User: What surface does this minibinder cover on its target, a bacterial peptidase of the S24/S26 group?
Target: MATVTFDPDCSMDLNLELIKRPASTFFMRAAGTSMTGAGIYPEDILIVDRSLEATDRKVIIAIVNGELTVKRLRLKDGRAFLVAENEGYPPIEITGHMEFAVWGVVTYVVHSV
Starting binder: SLREEIIEILKGFLAFVRSQFEEHPEKYKGIVRDPEEFLEALEEIIERYEEDEELTAVEIMKKFFEDADALWELYSQ

This is the structural model for those sequences.
Amino acid sequence: MATVTFDPDCSMDLNLELIKRPASTFFMRAAGTSMTGAGIYPEDILIVDRSLEATDRKVIIAIVNGELTVKRLRLKDGRAFLVAENEGYPPIEITGHMEFAVWGVVTYVVHSV
Amino acid sequence: SLREEIIEILKGFLAFVRSQFEEHPEKYKGIVRDPEEFLEALEEIIERYEEDEELTAVEIMKKFFEDADALWELYSQ
Repeated sequence: MATVTFDPDCSMDLNLELIKRPASTFFMRAAGTSMTGAGIYPEDILIVDRSLEATDRKVIIAIVNGELTVKRLRLKDGRAFLVAENEGYPPIEITGHMEFAVWGVVTYVVHSV
Repeated sequence: SLREEIIEILKGFLAFVRSQFEEHPEKYKGIVRDPEEFLEALEEIIERYEEDEELTAVEIMKKFFEDADALWELYSQ
């Protein structure tokens, strides 16, 4: 059975613990359901760090074809794909014909219960 | 529009940075030289992007990243 424990050695200011460089940190609100398999649900707050390199398997925020979107980046054999974490959404291959710009890497999800 | 969304995100970023400087002054006192001047410079940059109707959303995003990095280098200790 899962339980909850208290950690008396933990003192936390969430801004100080979660946000190392405020000048590179953005807050964005998730919409839609494409990332529910990664634990990202509509109305969640995403903490986004633009200073991090967008590497394979990172969850990123990007402009794709005129829209801001959150997806997992997959890099394979010189090709880049944006992959949803929901089987109802097909992968998108990033090609030179598309508008594509990375905003940053999602580091935390804040989910209200 | 995407352009409007980007501007709103940048304004939210400015509000967040301002709140951090206000809520944690001792943390940033040794990191940022003249926090209020830095905030004013960021605000001016965002206003210029908003006023320049020739800039696209992607152009605003990229210019902001360049300009914000340059300001941070100028004001960081």

Model: It covers a largely hydrophobic patch of strands, including the target's Phe26, Ile63, Leu68 and Trp103, along with the neighboring stretch from Leu16 to Ala23. The binder's first and fourth helices supply most contacts, and its Asp69 forms a salt bridge with target Arg50. All structures and outcomes here are a model's predictions, plausible but unverified by measurement.

User: What does I6V/Q20V/H24M do?

Model: It ranks better and becomes the current lead. Shortening binder Ile6 to valine gives up target Leu68 but keeps Trp103. Binder Val20 has no stable contact, while Met24, in a loop, rests against target Asn15, which histidine only grazed. That closer fit may help, though the replacements cannot be judged separately.

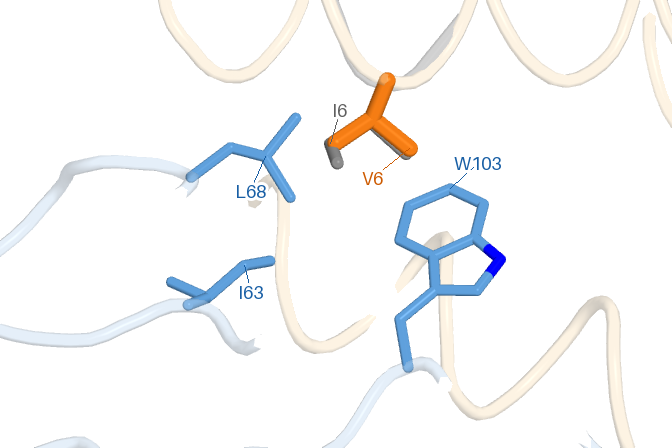
I6V beside target Ile63, Leu68 and Trp103, with the old side chain gray, the new one orange and target residues blue. In every panel, a dashed line is a polar contact in that particular model; a bond that most other predictions lack is treated as absent in the text.

User: How about F13Q/M61F/F65N?

Model: This candidate ranks worse. Binder Gln13 trades phenylalanine's packing against target Pro22 and Ala23 for hydrogen bonds to the backbone of Ala23 and Thr25. In the fourth helix, Phe61 loses target Ala101, and Asn65 hydrogen-bonds to target Arg50 but leaves Phe26 and Trp103. The polar gains probably fail to repay the lost hydrophobic cover.

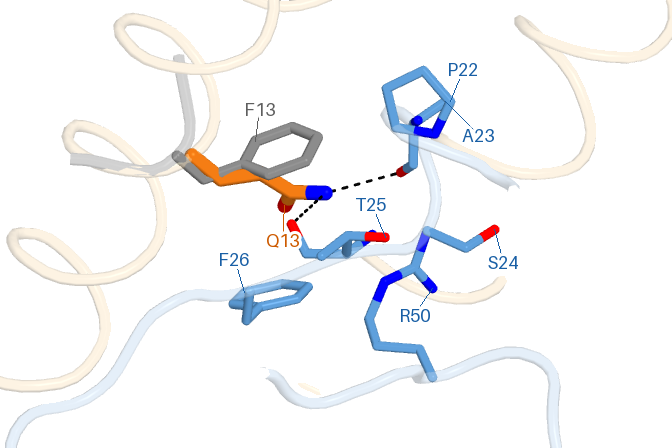
F13Q with target Pro22, Ala23, Thr25 and Phe26.

User: And F13S/F38Y/E73D?

Model: Computed binding goes up sharply, and this becomes the current lead. Binder Ser13 hydrogen-bonds to the target's Thr25 backbone and still touches Phe26. Binder Tyr38 reaches target Pro22 and Asp73 pairs with target Arg21, where neither predecessor held a contact. Binder Phe16 and Val17 also gain target Thr25 and Ala23, respectively, so the small serine may let the first helix sit closer.

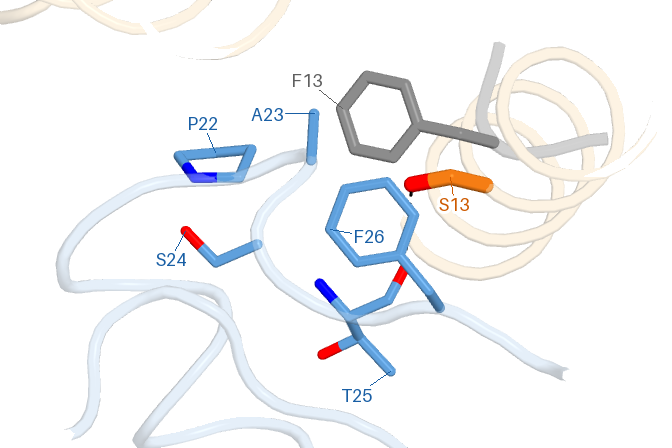
F13S with target Pro22, Ala23, Thr25 and Phe26.

User: What happens with K27L/Y28F/F65Y?

Model: It ranks far worse, and the model cannot place the binder reliably. Binder Lys27 and Tyr28, in the second helix, lie lightly against target Ile19, and both lose their polar groups. Binder Phe65 gains a hydroxyl where it meets target Phe26, Arg50 and Trp103, which could be costly to bury.

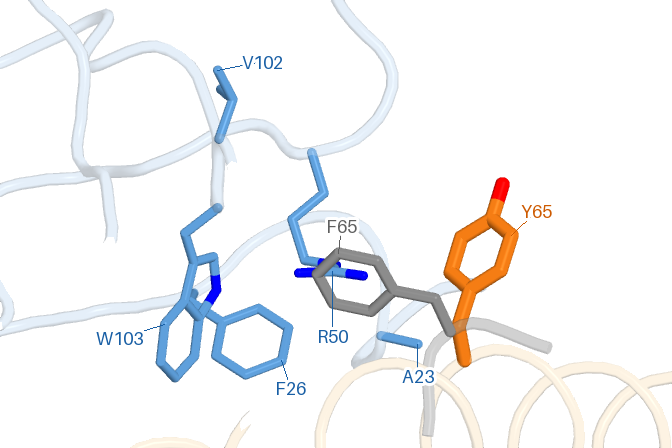
F65Y near target Phe26, Arg50 and Trp103.

User: What comes of L39A/A68S?

Model: The pair is computed to be favorable and joins the current lead. Binder position 39 has no lasting target contact before or after, and Ser68, like alanine, only brushes target Ala23 and Arg50, so direct contacts do not explain the gain. A subtle shift might: binder Phe16 gains target Pro22, Lys27 hydrogen-bonds to the target's Ile19 backbone, and Phe65's backbone bonds to target Arg50.

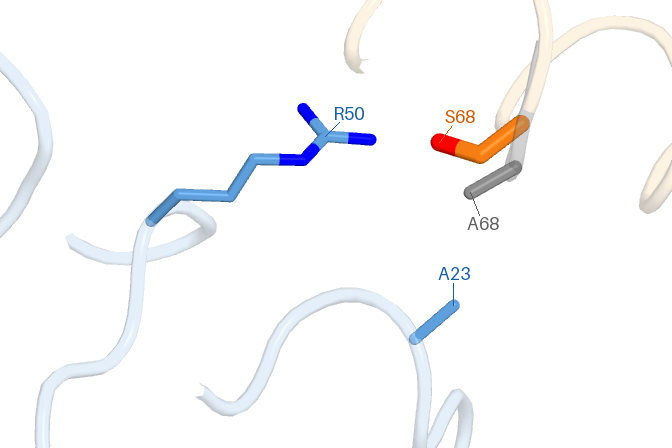
A68S beside target Ala23 and Arg50.

User: How does E5D/V6Q/L10V fare?

Model: Computed binding drops steeply, with no dependable arrangement for the complex. Binder Glu5 hardly meets the target, but Val6 lies against target Trp103, and Leu10 against both Phe26 and Trp103. A polar glutamine and a shorter valine plausibly cover those rings less well.

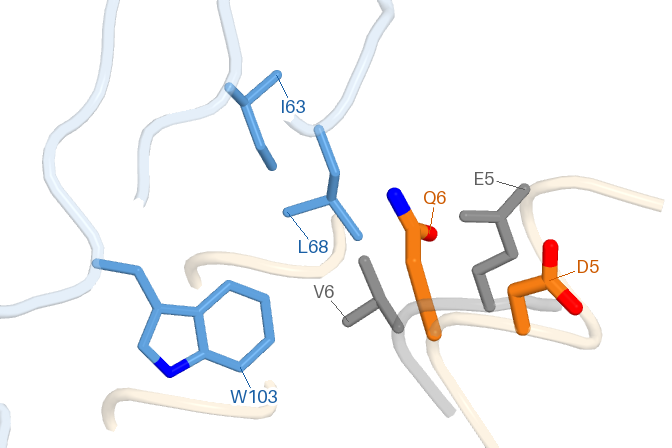
V6Q and E5D, overlaid on the earlier design's pose, near target Ile63, Leu68 and Trp103.

User: What about V20Q/M61T?

Model: It is computed to be strongly unfavorable. Binder Gln20 touches target Pro22 more firmly than valine does, and Thr61 keeps methionine's partners, target Ala101 and Trp103. However, binder Leu2 loses target Ile63, and Ser13 loses its hydrogen bond. Short, polar threonine may fill methionine's space poorly and unsettle the fit.

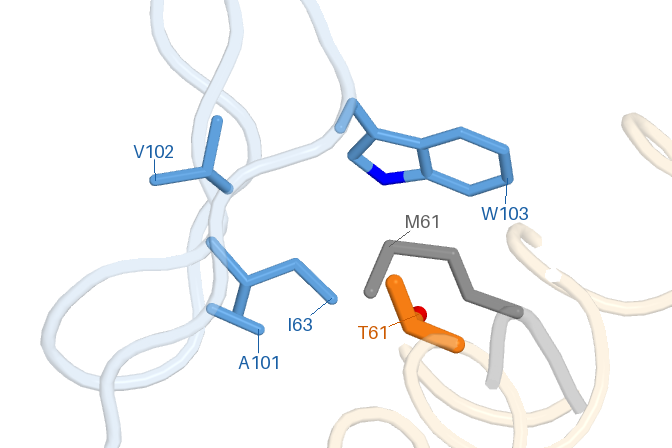
M61T with target Ile63, Ala101 and Trp103.

User: And L10D/A57V?

Model: This ranks far worse, leaving the binder's placement uncertain. Binder Ala57 has no regular target contact to lose. Aspartate at binder position 10 is the likelier cause, since it would put a charge against target Phe26 and Trp103, where leucine provides a nonpolar surface.

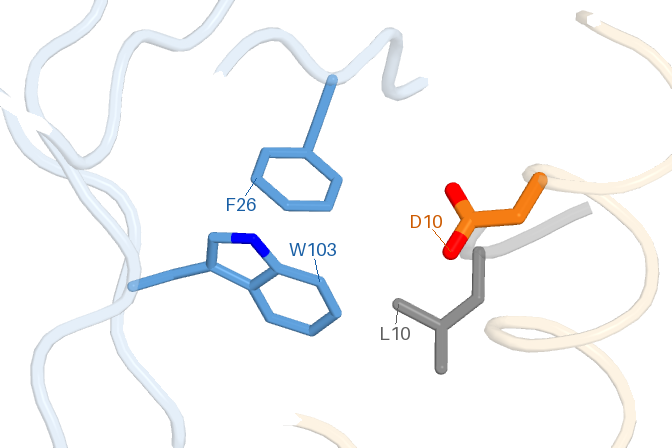
L10D, overlaid on the earlier design's pose, beside target Phe26 and Trp103.

User: What is the effect of V6I/S13V/M61T?

Model: Computed binding goes down a long way. Binder Ile6 regains target Leu68, and Val13 adds target Ala23 but has no hydroxyl to bond with the Thr25 backbone. Binder Thr61 keeps target Trp103 and loses Ala101. The losses appear to outweigh the extra packing.

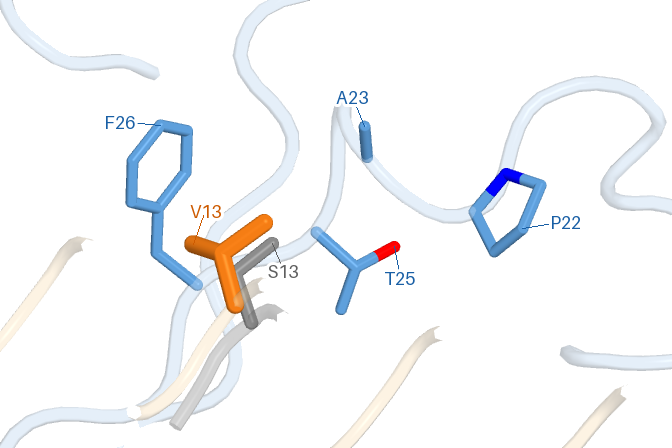
S13V with target Ala23, Thr25 and Phe26.

User: How does F16Y/F64Y/D69E compare?

Model: It ranks much worse than the current lead. Binder Tyr16 keeps target Thr25 and Phe27 but loses Leu16, Ile19 and Pro22, suggesting that this nonpolar hollow accepts a hydroxyl poorly. Binder Tyr64 still meets target Phe26. Binder Glu69 pairs with target Arg21 alone, whereas aspartate also holds Arg50, and the Ser13 hydrogen bond disappears too.

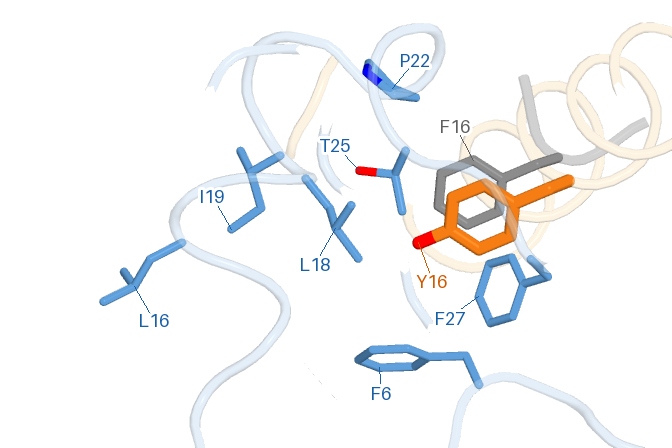
F16Y among target Leu16, Ile19, Pro22, Thr25 and Phe27.

User: What does E5I/F64L/D73E give?

Model: The set is computed to be highly unfavorable, and no trustworthy complex emerges. Binder Glu5 and Asp73 only skim target Leu68 and Arg21, respectively, in the current lead. Binder Phe64 rests on target Phe26, so losing that aromatic pairing to leucine is a plausible, unproven cause.

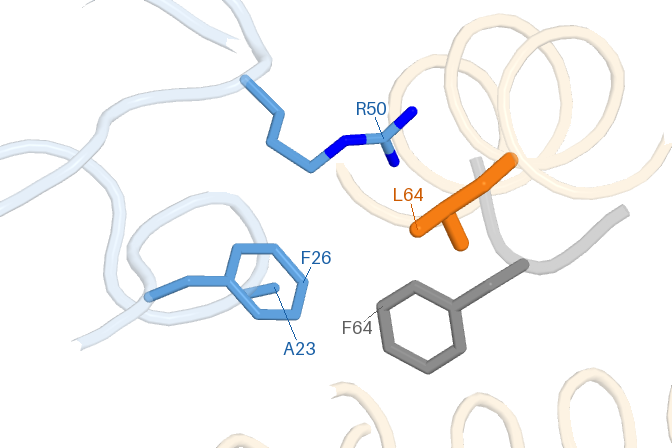
F64L near target Ala23, Phe26 and Arg50.

User: And S13T/V17S/K62I?

Model: Computed binding falls heavily, and the model finds no convincing fit. Threonine keeps a hydroxyl at binder position 13, but its methyl group may crowd the approach to target Thr25. Serine removes the nonpolar surface that binder Val17 offers target Pro22 and Ala23. Binder Lys62 has only a marginal contact, with target Ala101.

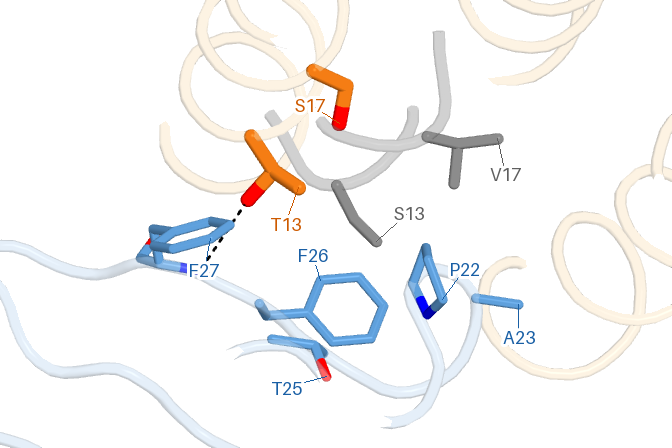
S13T and V17S with target Pro22, Ala23, Thr25 and Phe26.

User: How about L10Y/V17I?

Model: This candidate ranks far worse, with no reliable docking. Both replacements add bulk to the binder's first helix, where Leu10 meets target Phe26 and Trp103 and Val17 meets target Pro22 and Ala23. Candidates with valine, aspartate or tyrosine at position 10 all fare badly, hinting that leucine's size and shape matter, though each carries other replacements.

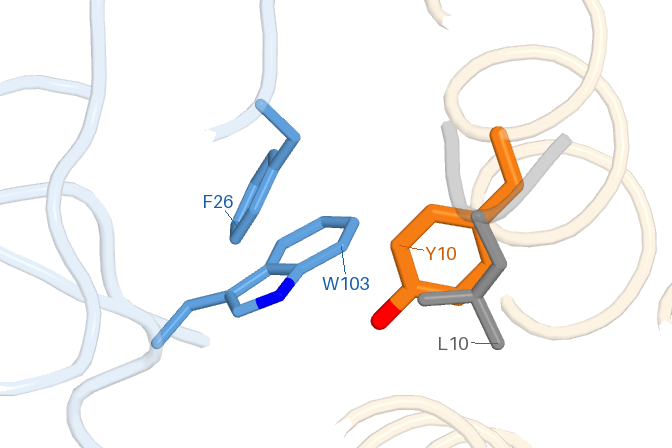
L10Y beside target Phe26 and Trp103.

User: What happens with S13V/V20Q/M61T?

Model: It is computed to be very unfavorable. Binder Gln20 gains a hydrogen bond to target Asn15, and Thr61 retains target Ala101 and Trp103. But binder Val13 forfeits the bond to target Thr25, Phe16 loses target Leu16, and Met24 and Lys27 let go of target Glu17. Every candidate with Thr61 ranks far worse, although none isolates it.

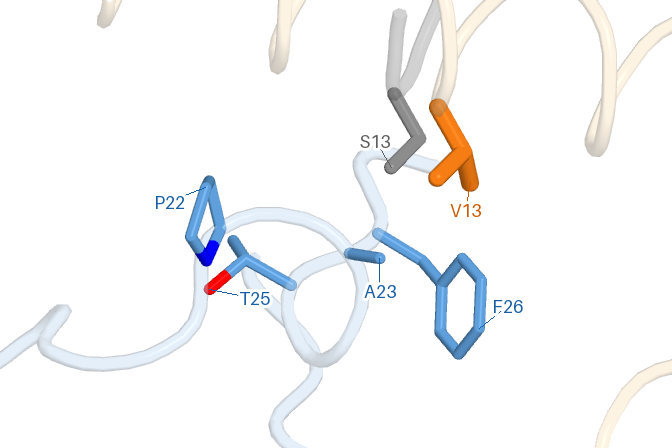
S13V near target Pro22, Ala23, Thr25 and Phe26.

User: And L2I/M24V/V58W?

Model: Computed binding goes down sharply, and the binder's position becomes doubtful. Binder Leu2 nestles among target Ile63, Gly66, Glu67 and Leu68, while Met24 reaches target Leu16 and Glu17. Branching near the backbone could spoil either fit, and tryptophan may be too large where binder Val58 meets target Ile63 and Glu99.

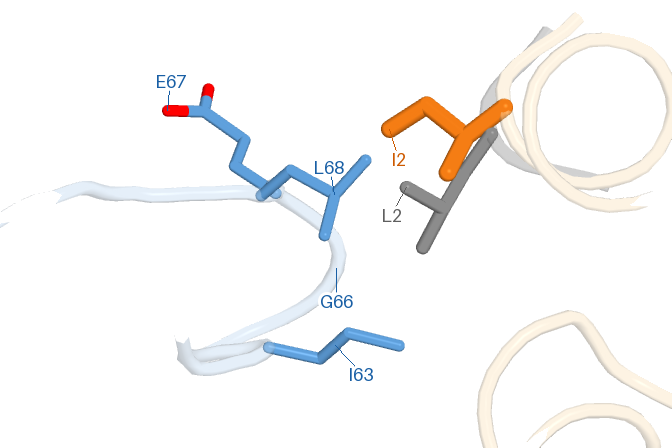
L2I, overlaid on the earlier design's pose, with target Ile63, Gly66, Glu67 and Leu68.

User: What does S13M/Y28I/M61V do?

Model: It ranks far worse. Binder Met13 touches target Ala23 and Phe26 but gives up the Thr25 hydrogen bond. Binder Ile28 loses tyrosine's bond to the target's Ile19 backbone and its contact with Pro22, while Val61 loses target Ala101. Binder Phe16 and Val17 also shed contacts, suggesting a displaced first helix.

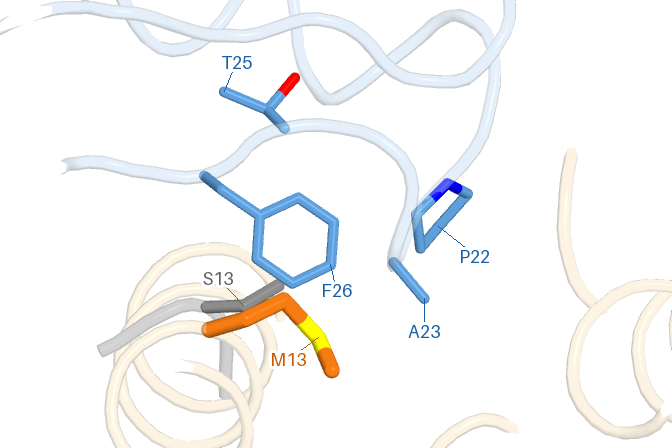
S13M with target Pro22, Ala23, Thr25 and Phe26.

User: Which design comes out best overall?

Model: The one carrying I6V/Q20V/H24M, F13S/F38Y/E73D and L39A/A68S. It ranks far better than the start and has a confidently predicted interface, although the contacts first seen for binder Tyr38 and Asp73 do not stay firm.
Final binder: SLREEVIEILKGSLAFVRSVFEEMPEKYKGIVRDPEEYAEALEEIIERYEEDEELTAVEIMKKFFEDSDALWDLYSQ

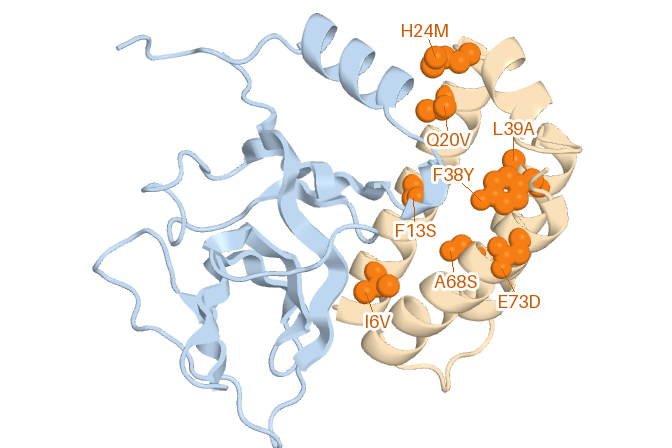
The final complex, with the target pale blue, the binder pale orange and side chains that differ from the start as orange spheres.

User: So what does this target want from a binder?

Model: The predictions favor closely fitted hydrophobic cover over target Phe26 and Trp103, supplied by binder Val6, Ile9, Leu10, Met61, Phe64 and Phe65. Binder Leu2 and Val58 extend that cover to target Ile63, while binder Phe16, Val17, Met24 and Trp72 lie along the target's Leu16 to Ala23 stretch.

They also favor well-placed polar groups: a small serine at binder position 13 for the target's Thr25 backbone, binder Lys27 and Tyr28 for the backbone around target Ile19, and binder Asp69 for target Arg21 and Arg50.

The predictions argue against polar or charged groups at binder positions 6 and 10, added hydroxyls on binder Phe16 or Phe65, anything larger than serine at 13, and short, branched side chains at 61. Because the replacements come in groups, each of these preferences remains an inference.